# A minibinder on the surface of a lipoyl domain

The binder covers a patch of strands and loops where proline, leucine and valine side chains lie among several glutamates and a lysine. This surface belongs to the lipoyl-binding domain of the dihydrolipoyllysine-residue acetyltransferase component of bovine pyruvate dehydrogenase complex. All structures and outcomes here are computed rather than measured, so real binding may differ.

Target: HQKVPLPSLSPTMQAGTIARWEKKEGEKINEGELIAEVETDKATVGFESVEECYMAKILVAEGTRDVPVGAIICITV

Starting binder, 81 residues: DARRRFFRRTRDRLPGLPDSEARRVFKRKLLAAERELSLDALRAAFVDYFAATGGESSVANRPGYEMYAALATFERMLRNQ

Modelled complex:
Amino acid sequence: HQKVPLPSLSPTMQAGTIARWEKKEGEKINEGELIAEVETDKATVGFESVEECYMAKILVAEGTRDVPVGAIICITV
Amino acid sequence: DARRRFFRRTRDRLPGLPDSEARRVFKRKLLAAERELSLDALRAAFVDYFAATGGESSVANRPGYEMYAALATFERMLRNQ
């Protein structure tokens, strides 16, 4: 399985807010599908999967503010 | 290979960017980066693109930021292999 960090979703981002999860635990995630909507310092952007996987566990609750870049936000398989 | 597929997906997203000179410049840099399969060159192309579209933190720049976010995710995936 994969530990998924919050990536730097804008060039100047240091932290972000998980505005909404688009996938539920157990749900299949196809390549290019949205996993979450993330509020950055520049815009609210979709966080997309780059591979086919399944959501195994959500670690950071929807609405959590100031989540640092690099923090593990979910687990996929 | 995964890099070739990623560059193809990125190229396919170009029409989502506002039609502009900045997009035309970005396309040239993207195609050059793709020939080398260079993620560093692609990242540099994004930095130049955001500099050229200056300060836009609006809906107009959201597609560019989403493409950038996909690059960052792909780079982290490669580090984890």
């Amino acid at each position: 399985h994969q530990k998924v960090p919050l990536p730097s979703l804008s060039p100047t981002m240091q932290a972000g807010t998980i505005a909404r999860w688009e996938k539920k635990e157990g749900e299949k995630i196809n390549e290019g599908e949205l996993i979450a909507e993330v509020e950055t310092d520049k815009a609210t952007v979709g966080f997309e999967s780059v591979e086919e996987c399944y959501m195994a566990k959500i670690l950071v609750a929807e609405g959590t503010r100031d989540v640092p870049v690099g923090a593990i936000i979910c687990i996929t398989v | 290979d995964a890099r070739r597929r990623f560059f193809r997906r990125t190229r396919d997203r170009l029409p989502g960017l506002p039609d502009s000179e900045a997009r035309r410049v970005f396309k040239r840099k993207l195609l050059a980066a793709e020939r080398e399969l260079s993620l560093d060159a692609l990242r540099a192309a994004f930095v130049d693109y955001f500099a050229a579209t200056g300060g836009e933190s609006s809906v107009a720049n959201r597609p560019g930021y989403e493409m950038y976010a996909a690059l960052a995710t792909f780079e982290r995936m490669l580090r984890n292999q």

Each variant is made from the parent, the best design so far, and compared with it. Target residues are identified as such; all others are the binder's.

## Helix 4 and the target's loops

If the binder carried R76W/M77L, would its binding to the target get stronger?

Prediction: No, binding would stay about the same. Near the end of helix 4, Trp76 rests on target Pro5 as arginine does, and Leu77 keeps methionine's contacts with target Val50 and Glu51. The parent stays.

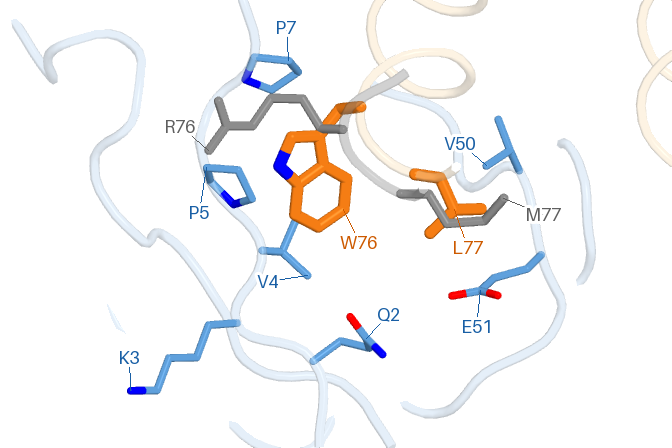
R76W/M77L near target Pro5, Val50 and Glu51, with old side chains gray, new ones orange and target residues blue. The close-ups each come from a single predicted structure, whose polar contacts are dashed; the description keeps to bonds found in a majority of the models.

Which direction does the affinity for the target move with S57W/A69I?

Prediction: Downward. In the parent, loop residue Ser57 touches target Lys42, and Ala69 on helix 4 touches target Leu9. The variant cannot be placed reliably on the target. Either larger side chain may crowd the interface.

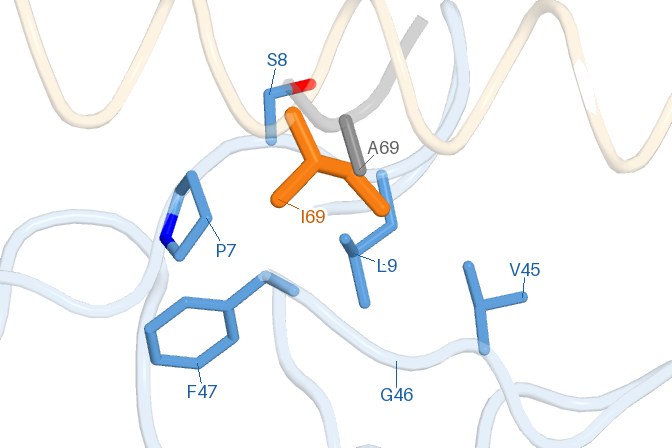
A69I among target Leu9, Val45 and Phe47.

Would A69G/T73S help or hurt the interaction with the target?

Prediction: Help, greatly. Gly69 only grazes target Pro7, Ser8 and Leu9, while Ser73 keeps threonine's contact with target Val50 but loses target Phe47. Elsewhere, Ser58 gains a hydrogen bond to the backbone of target Lys42, and Tyr65 trades target Pro11 for target Val45. Smaller side chains may let the helix settle more favorably. This variant becomes the parent.

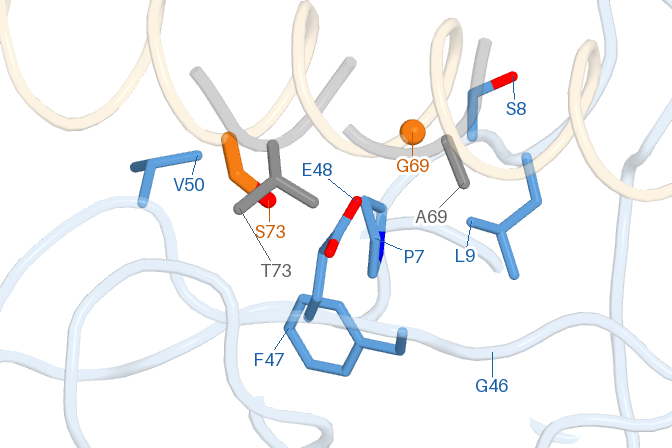
A69G/T73S facing target Leu9, Phe47 and Val50.

Does F74L/M77R help or hurt?

Prediction: Helps, by a wide margin. Leu74, like phenylalanine, hardly reaches target Val50. Arg77 gives up methionine's contact with that valine, but meets target Gln2 and forms a salt bridge with target Glu51. The charge pairing is a plausible reason, although neither change is tested alone. Both carry forward.

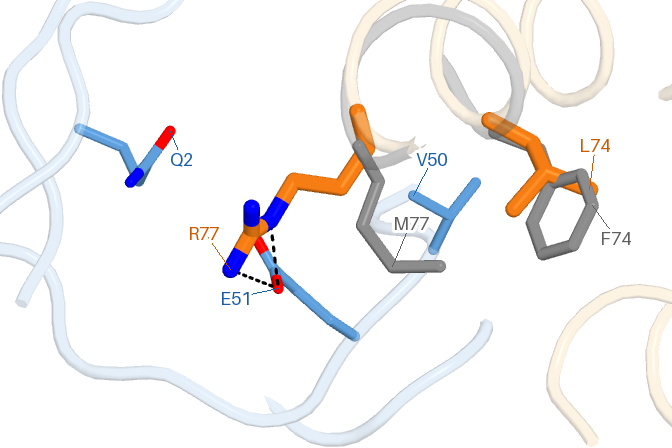
F74L/M77R beside target Gln2, Val50 and Glu51.

## The acidic rim and the middle of the interface

If the binder carried R13K/R76E, would it bind more strongly?

Prediction: No, about as strongly as before. On helix 1, Lys13 preserves arginine's salt bridge with target Glu48. Glu76 still lies against target Pro5 despite its reversed charge, suggesting that this contact needs no positive charge. Neither change is kept.

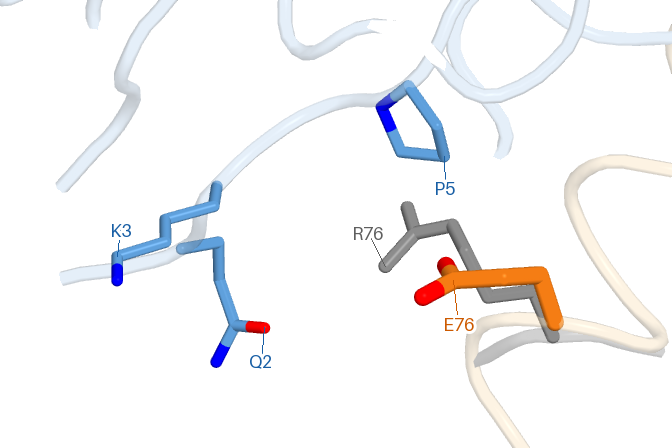
R76E near target Gln2, Lys3 and Pro5.

Which direction does the affinity move with Y68S/A72T?

Prediction: Steeply downward. The parent's Tyr68 spreads from helix 4 across target Ser8, Leu9, Ser10 and Pro11, whereas Ala72 only brushes target Pro7 and Ser8. No dependable bound arrangement emerges for the variant. Losing the ring is a likely cause, though Thr72 may contribute.

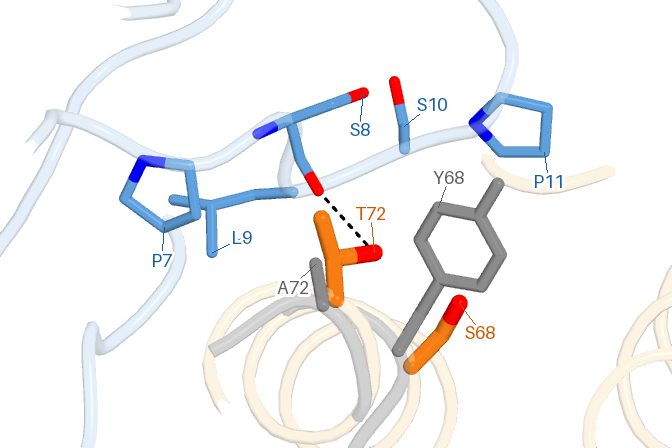
Y68S/A72T along target residues Pro7 to Pro11.

Would R13K alone help or hurt the interaction?

Prediction: Neither, really. Lysine and arginine both pair with target Glu48, so either positive side chain appears adequate. The parent keeps Arg13.

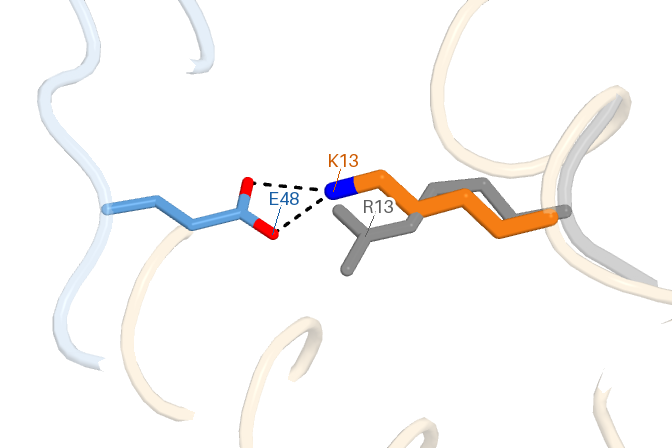
R13K opposite target Glu48.

Does R62N help or hurt?

Prediction: Hurts. On helix 4, Arg62 forms a salt bridge with target Glu37 and a hydrogen bond to the backbone of target Thr44. The shorter, neutral asparagine keeps only the hydrogen bond. New contacts from Glu56 to target Thr12 and Lys42 apparently do not compensate.

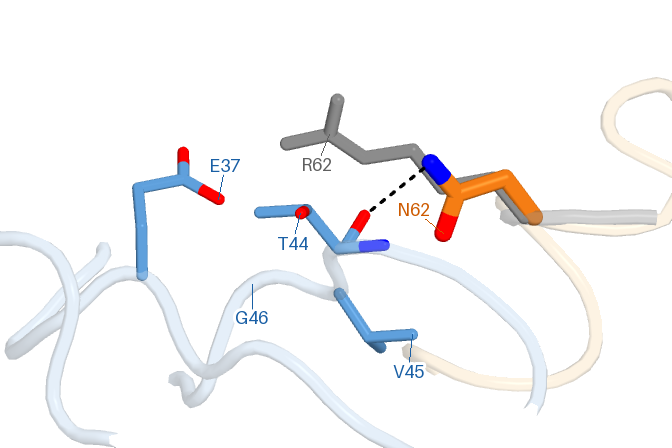
R62N beside target Glu37 and Thr44.

If the binder carried Y68Q, would its binding get stronger?

Prediction: No, it would weaken sharply instead. With tyrosine's packing across target Ser8 to Pro11 removed, the binder's placement becomes uncertain. This single change isolates position 68. Glutamine can form hydrogen bonds, but probably cannot replace a broad, flat ring against that loop.

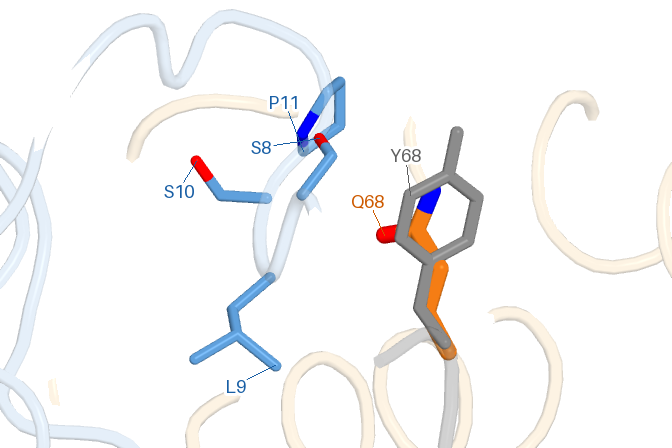
Y68Q against target Ser8, Leu9, Ser10 and Pro11.

Which direction does the affinity move with S58D/S73T?

Prediction: Nowhere; it stays roughly put. Asp58, at the start of helix 4, still touches target Lys42 but loses serine's hydrogen bond to its backbone. Thr73 meets target Val50 just as serine does. The parent is unchanged.

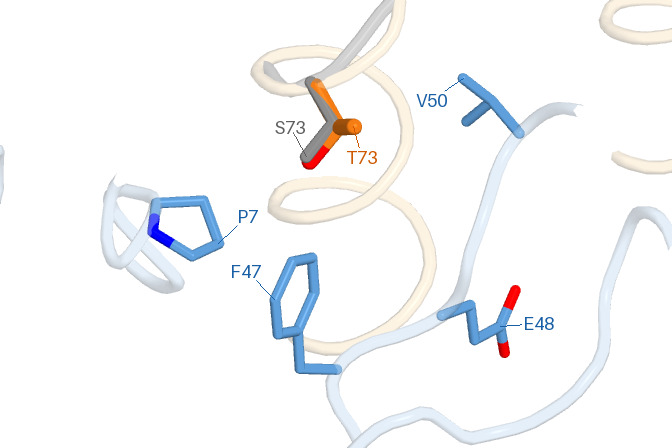
S73T near target Phe47 and Val50.

Would G69Y help or hurt the interaction with the target?

Prediction: Hurt, badly. Gly69 skims target Pro7, Ser8 and Leu9, and with tyrosine there the modelled complex is unreliable. The helix probably passes too close to the target to leave room for a ring.

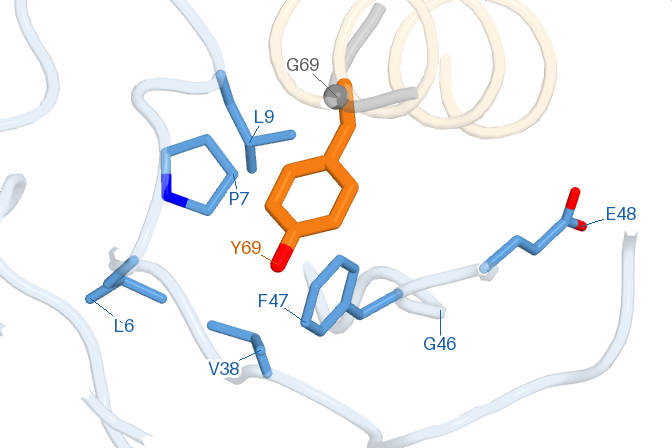
G69Y among target Pro7, Leu9 and Phe47.

Does V25D/S73T help or hurt?

Prediction: Neither. Position 25 on helix 2 makes no lasting target contact as valine or aspartate, and Thr73 retains the contact with target Val50. The parent stays. Threonine's return is now tolerated in two pairings, which suggests that the earlier gain from A69G/T73S owes more to glycine.

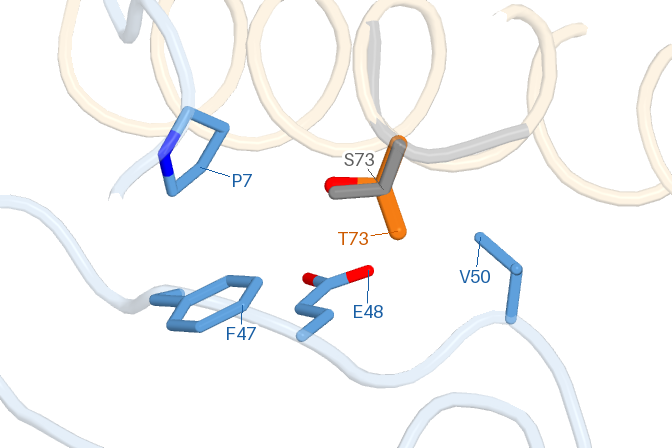
S73T with target Pro7, Phe47, Glu48 and Val50.

If the binder carried Y65A/Y68E, would it hold the target more tightly?

Prediction: No, much more weakly. In the parent, Tyr65 lies against target Ser10, Lys42 and Val45, about a helical turn from where Tyr68 covers target Ser8 to Pro11. Without both rings, the binder has no clear placement. Because replacing Tyr68 alone is already costly, Tyr65's share remains unknown.

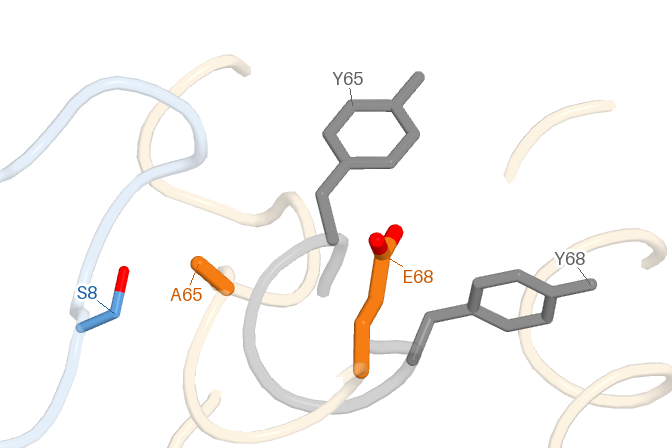
Y65A/Y68E near target Ser8, with the old binder laid onto the new pose.

## The ends of helix 4 and the target's strands

Which direction does the affinity move with R76Y?

Prediction: Slightly upward. Tyrosine and arginine both rest on target Pro5, so the contacts do not explain the gain. Aromatic rings often suit proline, yet tryptophan here, paired with M77L in an earlier parent, brings no benefit. Tyr76 carries forward.

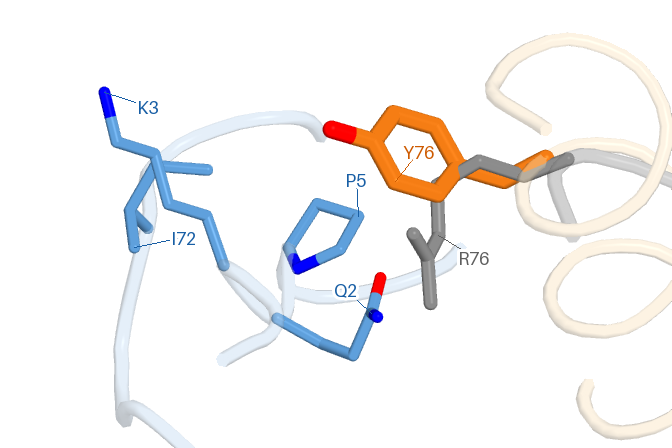
R76Y near target Gln2, Lys3, Pro5 and Ile72.

Would E66S help or hurt the interaction?

Prediction: Neither, really. Glu66 on helix 4 touches target Val45 and Gly46 but sits near the like charge of target Glu48. Serine keeps the hydrogen bond to the backbone of target Gly46 and adds one to target Glu48. However, the packing disappears, as does Arg62's salt bridge with target Glu37. Gains and losses may cancel, and Glu66 stays.

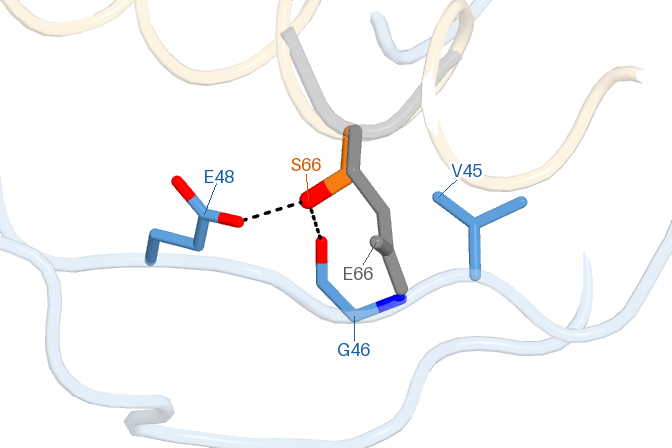
E66S beside target Val45, Gly46 and Glu48.

Does S57D/E66S help or hurt?

Prediction: Hurts. Asp57 forms a salt bridge with target Lys42, where the parent's Ser57 has no steady partner, and Ser66 bonds as before. But Phe50 leaves target Pro11, and Arg62 loses its bonds to target Glu37 and Thr44. Since E66S alone is neutral, adding Asp57 seems responsible, perhaps by drawing the binder away from better contacts.

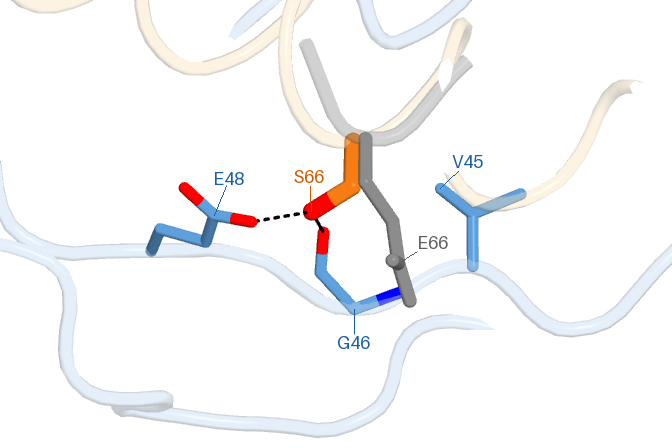
E66S facing target Val45, Gly46 and Glu48.

If the binder carried S58Y/G69S, would its binding get stronger?

Prediction: No, it would weaken greatly instead. Tyr58 loses serine's packing and hydrogen bond with target Lys42, and Tyr65 also loses that lysine. Ser69 presses on target Leu9, which glycine only skims. Added bulk at either position could displace the helix.

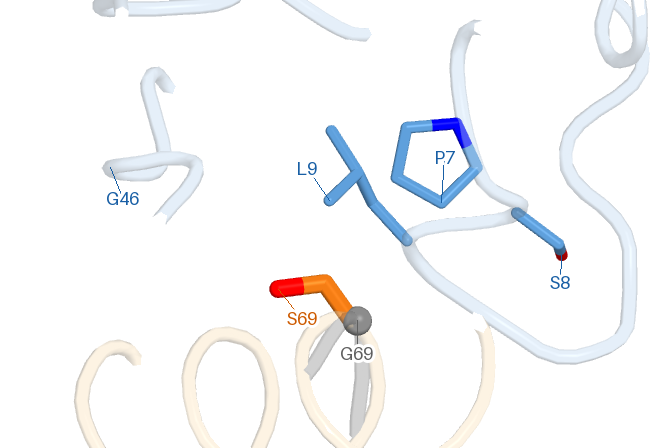
G69S near target Pro7, Ser8, Leu9 and Gly46.

Which direction does the affinity move with R9K/E66H?

Prediction: Far downward. In the parent, Arg9 on helix 1 forms a salt bridge with target Glu31, and Glu66 lies along target Val45 and Gly46. The variant yields no trustworthy complex, so contacts cannot show whether lysine's shorter reach, histidine's ring or both are at fault.

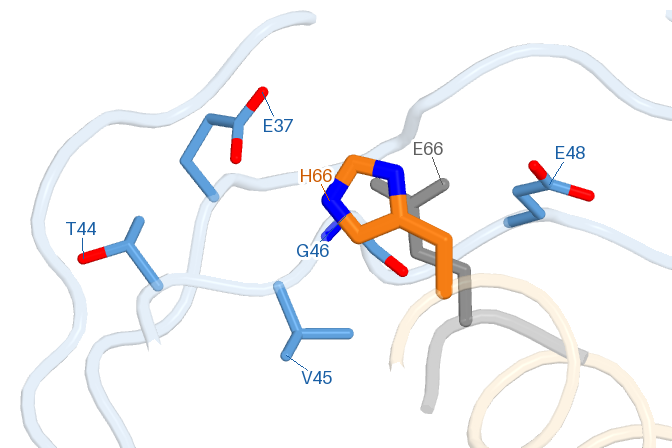
E66H near target Val45, Gly46 and Glu48.

## The whole interface

The best design carries A69G/T73S/F74L/R76Y/M77R. It is predicted to bind far better than the start, with a confidently modelled interface.

Final binder: DARRRFFRRTRDRLPGLPDSEARRVFKRKLLAAERELSLDALRAAFVDYFAATGGESSVANRPGYEMYGALASLEYRLRNQ

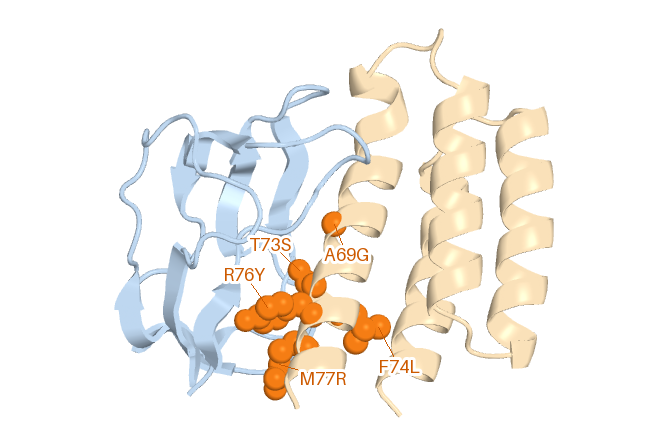
The final complex, with the target pale blue, the binder pale orange and side chains that differ from the start as orange spheres.

The predictions favor an interface carried by helix 4, with a broad ring beside a minimal residue: Tyr68 covers target Ser8 to Pro11, and Gly69 appears to leave room for the target. Tyr65 extends the packing, and serine or threonine at 73 meets target Val50. Position 76 tolerates varied side chains against target Pro5, with a slight preference for tyrosine.

Around this center, the favored designs set positive side chains against target glutamates: Arg62 with target Glu37, Arg77 with target Glu51, Arg5 and Arg9 with target Glu31, and arginine or lysine at 13 with target Glu48. The predictions argue against removing the ring at 68, adding bulk at 69, shortening Arg62 to a neutral residue, or gaining a salt bridge at the expense of established contacts.